Designing a nanobody against a DUF2187 protein

The target is a DUF2187 domain-containing protein from Bacillales.

Target sequence: MSVNEFFDWKINLDDELYAVIDEKARKMVVMGDFMELTAVLWLDRNDVLQLKPTWDCVISIDDATKQITIRSAASLNMKEEC

Starting nanobody, numbered sequentially like the target: DVQLVESGGGVVQPGGSLRLSCVASGYTISIAAIGWYRQAPGKEREKVAHIYDKTPPEYADSAKGRFTISRDESKNTVYLQMNSLRPEDTAAYYCRAFSIQDLTFYWGQGTLVTVSS

The predicted pose of the binder on its target:
């Protein structure tokens, strides 16, 4: 797991996932191996965190601690799909 | 709009070296990830190497130990240093970049690498 800060949120990623953050654009993308787009996160105009998963991933959200965990379904050897 | 132009391809003997360049133009400050792919005639395009802003570069197994990806200080040019070249490295090499600002992937037009005796 790696921890990536995005404004006041902490985004925890599986080891094979990578974050690209552009705070000026208020966007974060999560990529898998070789630039495979896994999820997009952004803050809307009301500073509410938005999240759009794209592929097989497992997402858990803890709003009280402002943490999100994103895992690849393949990494978990699970049949769940996003 | 982002444009990518590859250069540095050519003909080289086995065991030789080449350095490819990929120059990004347009709105380059938004390029978050950039990398190299290759396609041999009659084969599917395959990944080679990728460089990200804040993490170590990533390599395909076929490239590990022989190829090195790097990015210049302006972040508008990416290089692929190819050493110990083999005939199976013969391919068109393409760079690919992701712009986080417009959430779009861009491809270059490619540069040809031929490794033969």

Every structure and binding effect described here is a computed prediction, and none has been measured.

Problem: Should we expect F to Y at nanobody position 105 to leave binding intact, or change it?

Solution: Change it, for the better, the prediction says. In CDR3, F105 rests against target M31 and M35. Tyrosine keeps the M35 contact, gives up M31 and hydrogen bonds to the target backbone at M35 and L37, so its hydroxyl probably explains the gain. Elsewhere, binder I100 gains a backbone hydrogen bond to target K27, while binder Y52 lets go of target M35 and binder E58 stops packing against target D33. This mutant becomes the incumbent, the design that further changes build on.

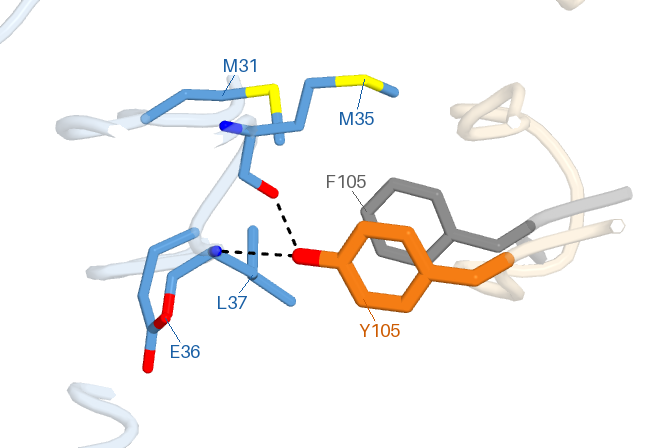
F to Y at position 105, with the old side chain gray, the new one orange, and target M31, M35, E36 and L37 blue. Dashes in these pictures mark polar contacts in a single prediction; the text goes by what most predictions agree on, which may be fewer bonds.

Problem: How is binding affected by I to T at position 100?

Solution: Negatively, in the model. I100, in CDR3, lies against target V20, K27 and V29. Threonine retains the backbone hydrogen bond to K27 but packs only against V29. A smaller, polar side chain seems a poor cover for this greasy patch, and the incumbent stays.

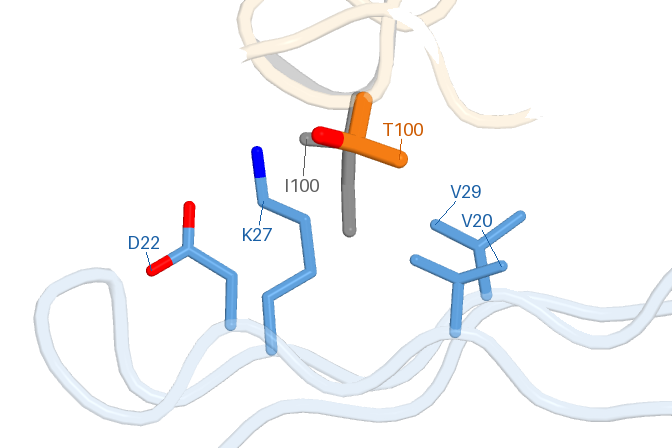
I to T at position 100, beside target V20, D22, K27 and V29.

Problem: How does a mutant with I to Q at position 34 and Y to R at position 105 compare with the incumbent?

Solution: Its predicted affinity falls far short. In the incumbent, I34 of CDR1 only grazes target M35, while Y105 bonds to the target backbone. The mutant cannot be placed reliably on the target, so its contacts are unknown. Losing the tyrosine may hurt, as may putting a polar residue where isoleucine probably supports the fold.

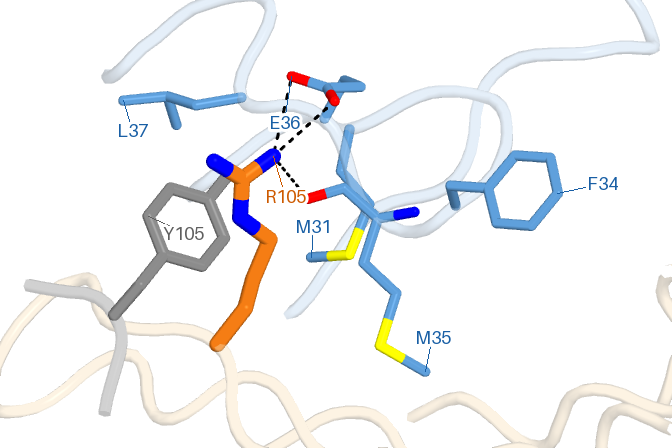
Y to R at position 105, beside target M31, F34, M35, E36 and L37.

Problem: Is the effect of G to P at position 35 with F to Y at position 98 positive, negative, or null?

Solution: Strongly negative, as computed. Binder G35 sits at the fringe of target M35, and F98, in CDR3, meets target V29, M31 and L37. No dependable complex emerges for the mutant. Proline could distort the backbone and a hydroxyl could disturb the nonpolar contact, but this pair cannot separate the two.

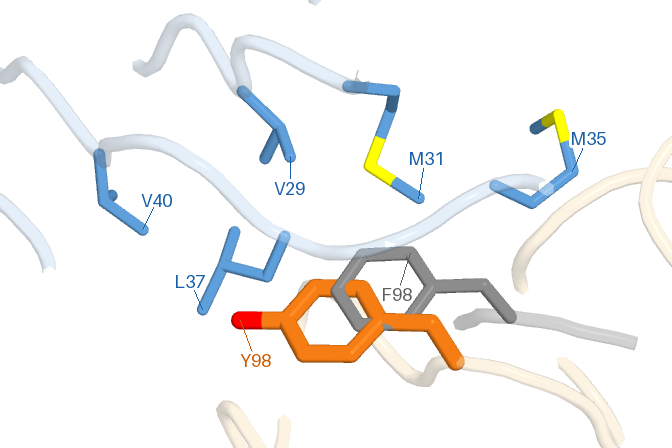
F to Y at position 98, beside target V29, M31, M35, L37 and V40.

Problem: Should we expect G to S at position 35, A to S at position 97 and Y to F at position 105 to leave binding intact?

Solution: No, predicted binding becomes much worse, and the pose is uncertain. Binder G35 and A97, the latter in CDR3, had only brushed target M35. Phenylalanine removes the hydroxyl that served Y105, but the starting design managed without it, which suggests the serines add to the damage.

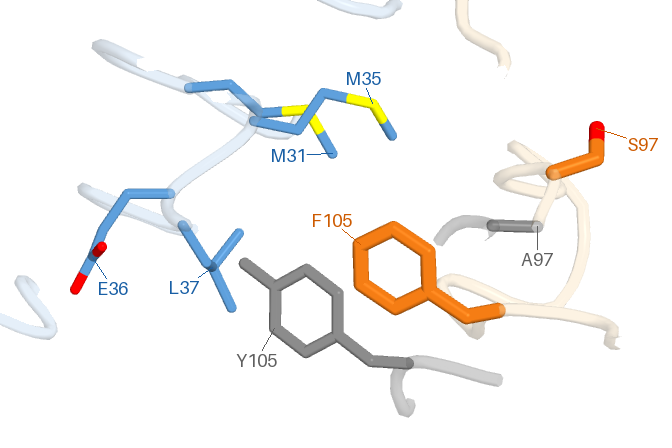
Y to F at position 105 and A to S at position 97, near target M31, M35, E36 and L37.

Problem: How is binding affected by A to L at position 97 with I to S at position 100?

Solution: Very negatively, according to the model, which finds no convincing fit. Binder A97 had little contact to lose, whereas I100 covered target V20, K27 and V29. Serine plausibly repeats the trouble with threonine, although it is not tested alone.

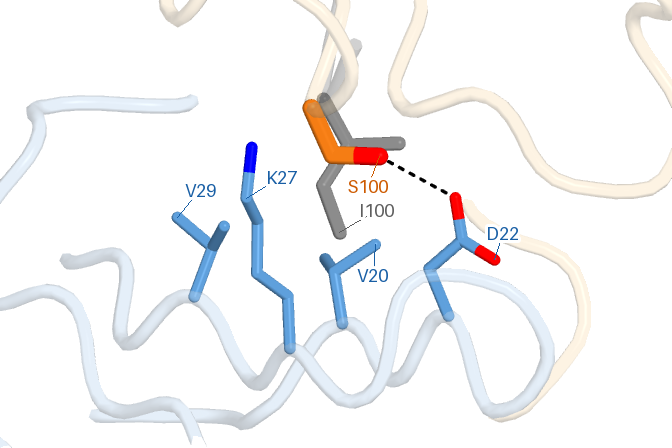
I to S at position 100, beside target V20, D22, K27 and V29.

Problem: How does the combination of I to D at position 34, I to T at position 100 and Y to F at position 105 compare with the incumbent?

Solution: It falls well short in predicted affinity, leaving no trustworthy contacts to inspect. T100 and F105 have each already proved inferior to the incumbent's residues. Aspartate at binder position 34 may add the cost of burying a charge.

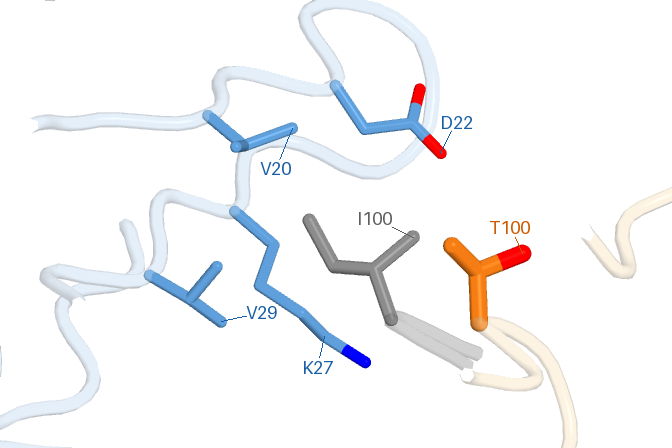
I to T at position 100, laid onto the incumbent's pose beside target V20, D22, K27 and V29.

Problem: Is the effect of G to N at position 35, I to E at position 100 and L to W at position 103 positive, negative, or null?

Solution: Sharply negative in the prediction, with no settled pose. Glutamate would bring a charge to the patch I100 covered, close to acidic target D22. Tryptophan might crowd the spot where L103, in CDR3, meets target V40, and asparagine needs more room than glycine. Any of these could contribute.

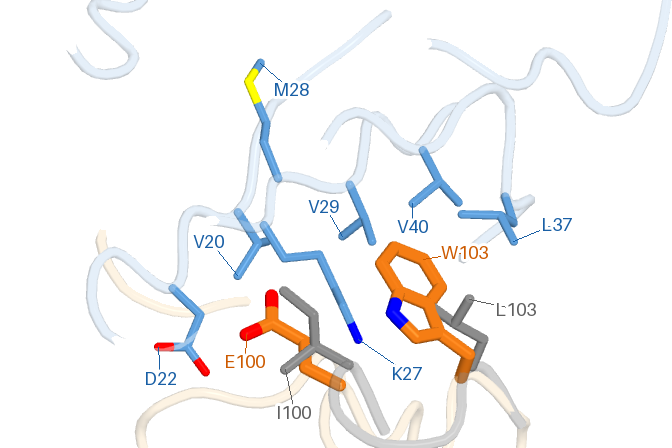
L to W at position 103 and I to E at position 100, laid onto the incumbent's pose near target V20, D22, K27, V29 and V40.

Problem: Should we expect Y to I at position 52, F to W at position 98 and Y to M at position 105 to change binding?

Solution: Yes, greatly for the worse, as modelled. Binder Y52, in CDR2, had leaned on target Y18, F98 had covered the patch around target M31, and Y105 had bonded to the target backbone. With all these aromatics replaced, the nanobody has no reliable placement, and the blame cannot be divided.

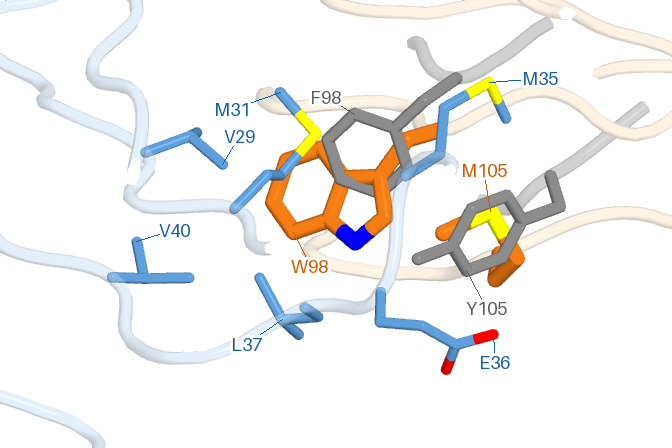
F to W at position 98 and Y to M at position 105, near target V29, M31, M35, E36, L37 and V40.

Problem: How is binding affected by I to L at position 34, A to L at position 97 and Y to F at position 105?

Solution: Very negatively, by prediction. Phenylalanine cannot make the side-chain hydrogen bonds of Y105, while binder I34 and A97 had only skimmed target M35. The mutant's pose is unresolved, and the old contacts do not explain so large a drop.

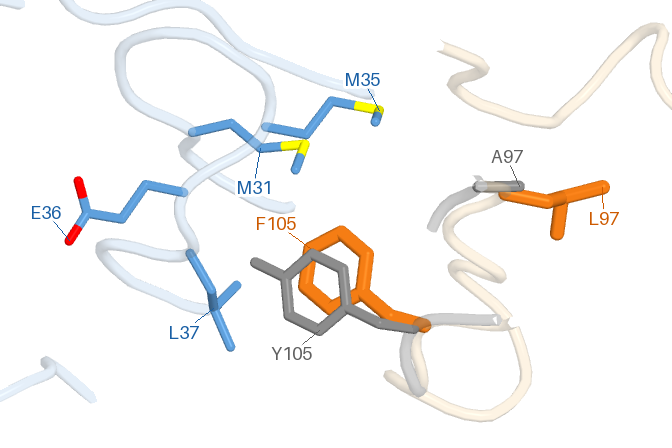
Y to F at position 105 and A to L at position 97, near target M31, M35, E36 and L37.

Problem: How does a mutant with G to P at position 35 and A to Q at position 97 compare with the incumbent?

Solution: It is expected to bind far more weakly, and it yields no credible complex. Both original residues hardly reach target M35, so the cause may lie within the nanobody. Every mutant replacing binder G35 has fared badly, though always with other changes present.

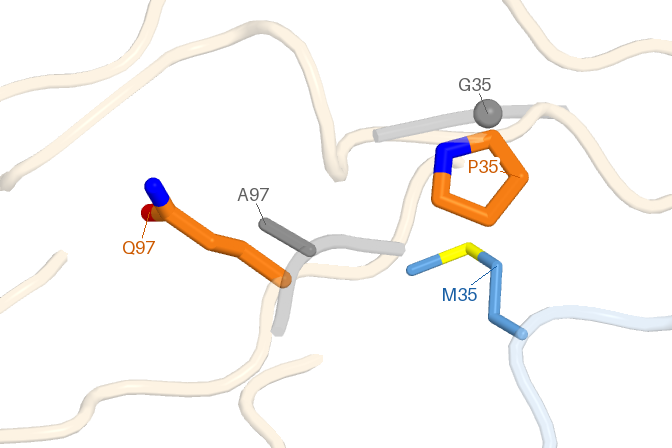
G to P at position 35 and A to Q at position 97, laid onto the incumbent's pose near target M35.

Problem: Is the effect of A to V at position 33, H to V at position 50 and L to V at position 103 positive, negative, or null?

Solution: Strongly positive, as computed. In CDR1, V33 keeps alanine's contact with target M35 and also reaches M31. In CDR2, V50 meets target F34 and M35 as histidine did, but with a wholly nonpolar surface. V103 holds on to target V40 and adds K27.

Binder Y52 and E58 also gain hydrogen bonds to the target backbone at M35 and F34 respectively, and E58 settles against F34, although binder I100 loses its bond to target K27. The valines may seat the nanobody more snugly, but none can claim the credit alone. All three carry forward in the new incumbent.

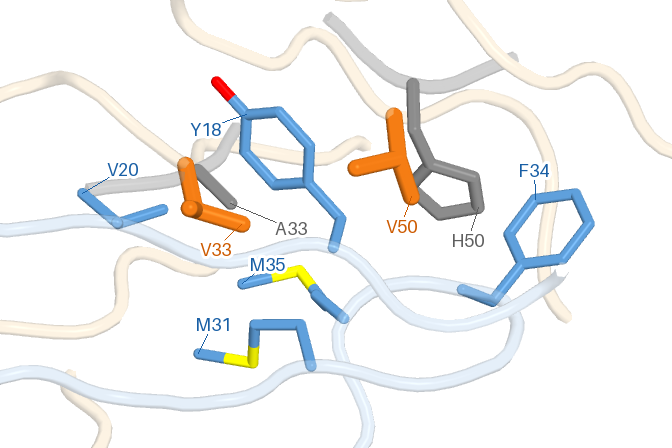
A to V at position 33 and H to V at position 50, near target Y18, V20, M31, F34 and M35.

Problem: Should we expect K to V at position 54 with I to F at position 100 to leave binding intact, or change it?

Solution: Change it, much for the worse, in the model. K54, in CDR2, touched target Y18 and made a backbone hydrogen bond to it, whereas valine finds no lasting contact. F100 keeps target V20 and V29, loses D22 and regains the backbone bond to K27. The salt bridge between binder K47 and target D33 also disappears. A looser CDR2, an oversized ring at position 100, or both could be responsible.

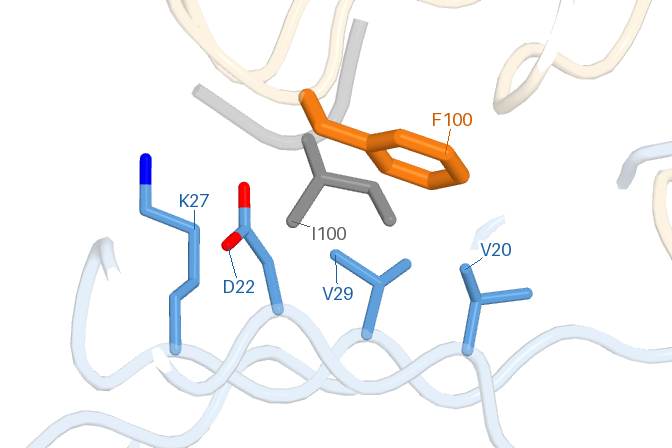
I to F at position 100, beside target V20, D22, K27 and V29.

Problem: How is binding affected by A to L at position 97 on its own?

Solution: It isn't, really, as far as the prediction can tell. Leucine, like alanine, makes only glancing contact with target M35, and the incumbent keeps A97. This hints that the earlier L97 mutants suffered from their other changes, although they were built on a different incumbent.

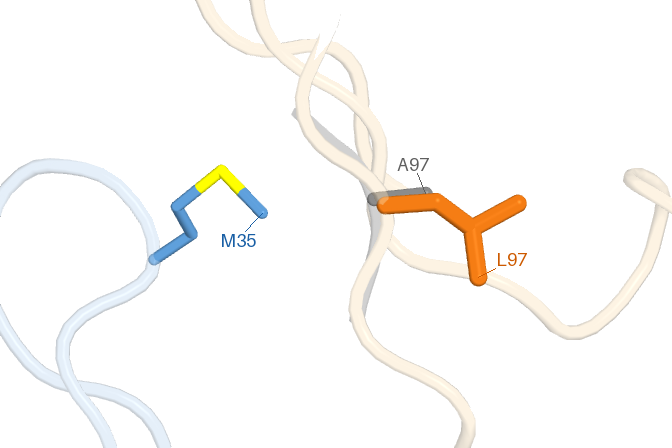
A to L at position 97, near target M35.

Problem: How does the mutant with Y to H at position 52 compare with the incumbent?

Solution: It matches it closely in predicted affinity. Histidine still lies against target Y18 but lacks tyrosine's hydrogen bond to the target M35 backbone. Binder Y37 also loses its bond to the backbone of target F34, while binder E58 is no longer close to the like charge of target D33. These losses and that relief may cancel. Y52 stays.

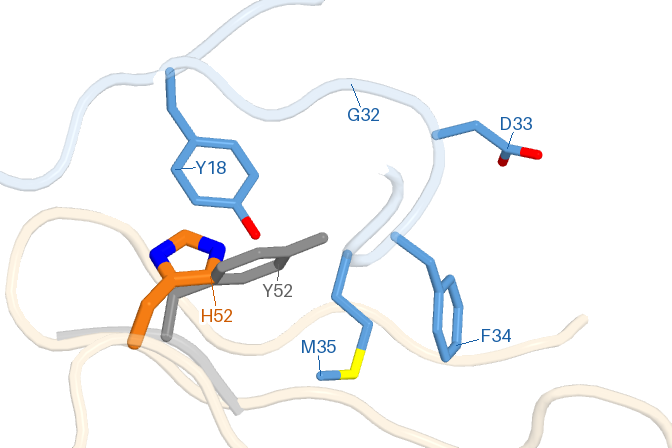
Y to H at position 52, beside target Y18, G32, D33, F34 and M35.

Problem: Is the effect of F to Y at position 98 alone positive, negative, or null?

Solution: Negative, the model says. Both rings touch target V29, M31 and L37, so the contacts alone do not explain it. A likely reason is that the hydroxyl enters nonpolar surroundings without gaining a hydrogen bond to the target, unlike the same change at position 105. The incumbent keeps F98.

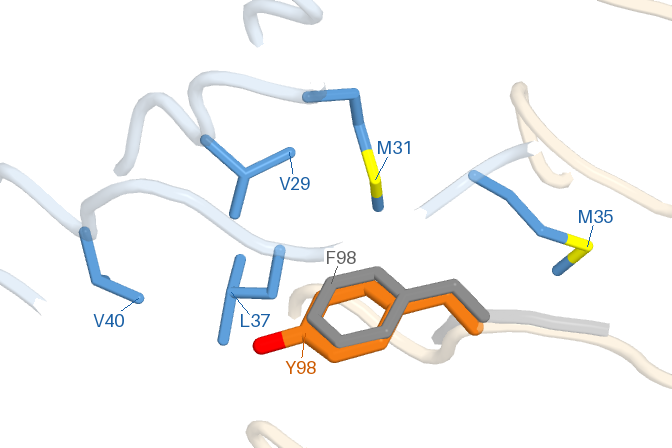
F to Y at position 98, beside target V29, M31, M35, L37 and V40.

Problem: Should we expect I to V at position 34 with I to V at position 100 to leave binding intact, or change it?

Solution: Change it, for the better, by prediction. Binder V34 remains marginal to target M35. V100 keeps target V20, D22 and V29 and adds K27, while its neighbor Q101 now reaches target A25. Valine is shaped much like threonine but is nonpolar, which may suit this patch, though the change at position 34 could also contribute. This mutant becomes the incumbent.

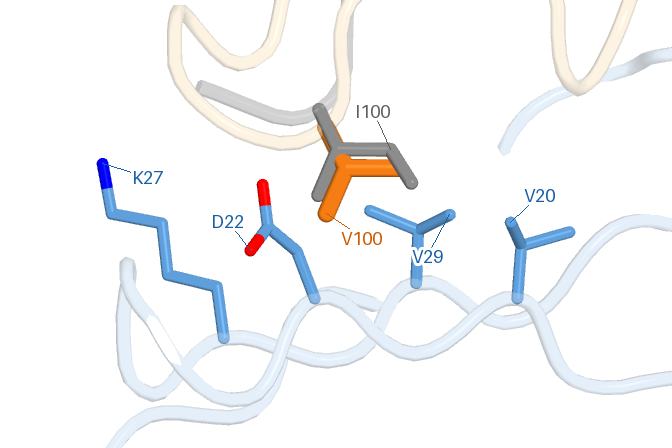
I to V at position 100, beside target V20, D22, K27 and V29.

Problem: How is binding affected by Y to F at position 52 with F to V at position 98?

Solution: Negatively, as modelled. F52 stays against target Y18 but loses the bond to the target M35 backbone. V98 reaches only target M31, giving up V29 and L37, and binder Y37 and E58 lose their bonds to the backbone of target F34. In return, binder R96 forms a salt bridge with target E36, binder Y105 and V33 touch target E36 and Y18 respectively, and E58 escapes the charge of target D33. That is apparently too little compensation, and the incumbent stays.

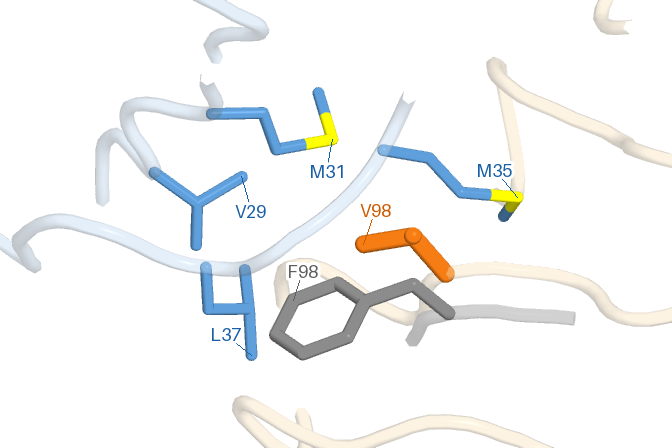
F to V at position 98, beside target V29, M31, M35 and L37.

The best design overall carries valine at positions 33, 34, 50, 100 and 103 and tyrosine at position 105. Its interface is modelled with confidence, and it is predicted to bind far better than the start.

Final sequence: DVQLVESGGGVVQPGGSLRLSCVASGYTISIAVVGWYRQAPGKEREKVAVIYDKTPPEYADSAKGRFTISRDESKNTVYLQMNSLRPEDTAAYYCRAFSVQDVTYYWGQGTLVTVSS

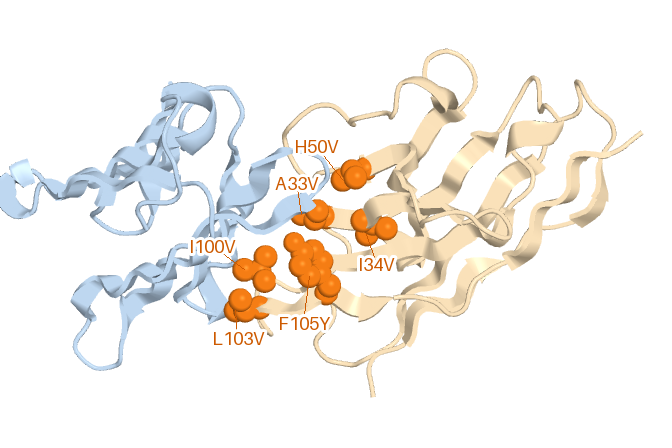
The final complex, with the target pale blue, the binder pale orange and the side chains that differ from the start as orange spheres.

The predictions favor a binder that covers this target's hydrophobic strands with closely fitting nonpolar side chains. Valines at binder positions 33 and 50 meet target M35, phenylalanine at 98 spans target V29, M31 and L37, and valines at 100 and 103 together cover target V20, K27, V29 and V40. Polar groups are favored where they have partners. Binder Y105 bonds to the target backbone, as do Y37, Y52 and E58, while framework K47 pairs with target D33. Position 52 also tolerates histidine against target Y18.

The predictions argue against a polar residue at binder position 100, an added hydroxyl at 98 and removal of the hydroxyl at 105. With less certainty, because these changes came in combinations, they also discourage a bulky ring at 100, a different size at 98, a polar or charged residue at 34, and replacing G35 or K54.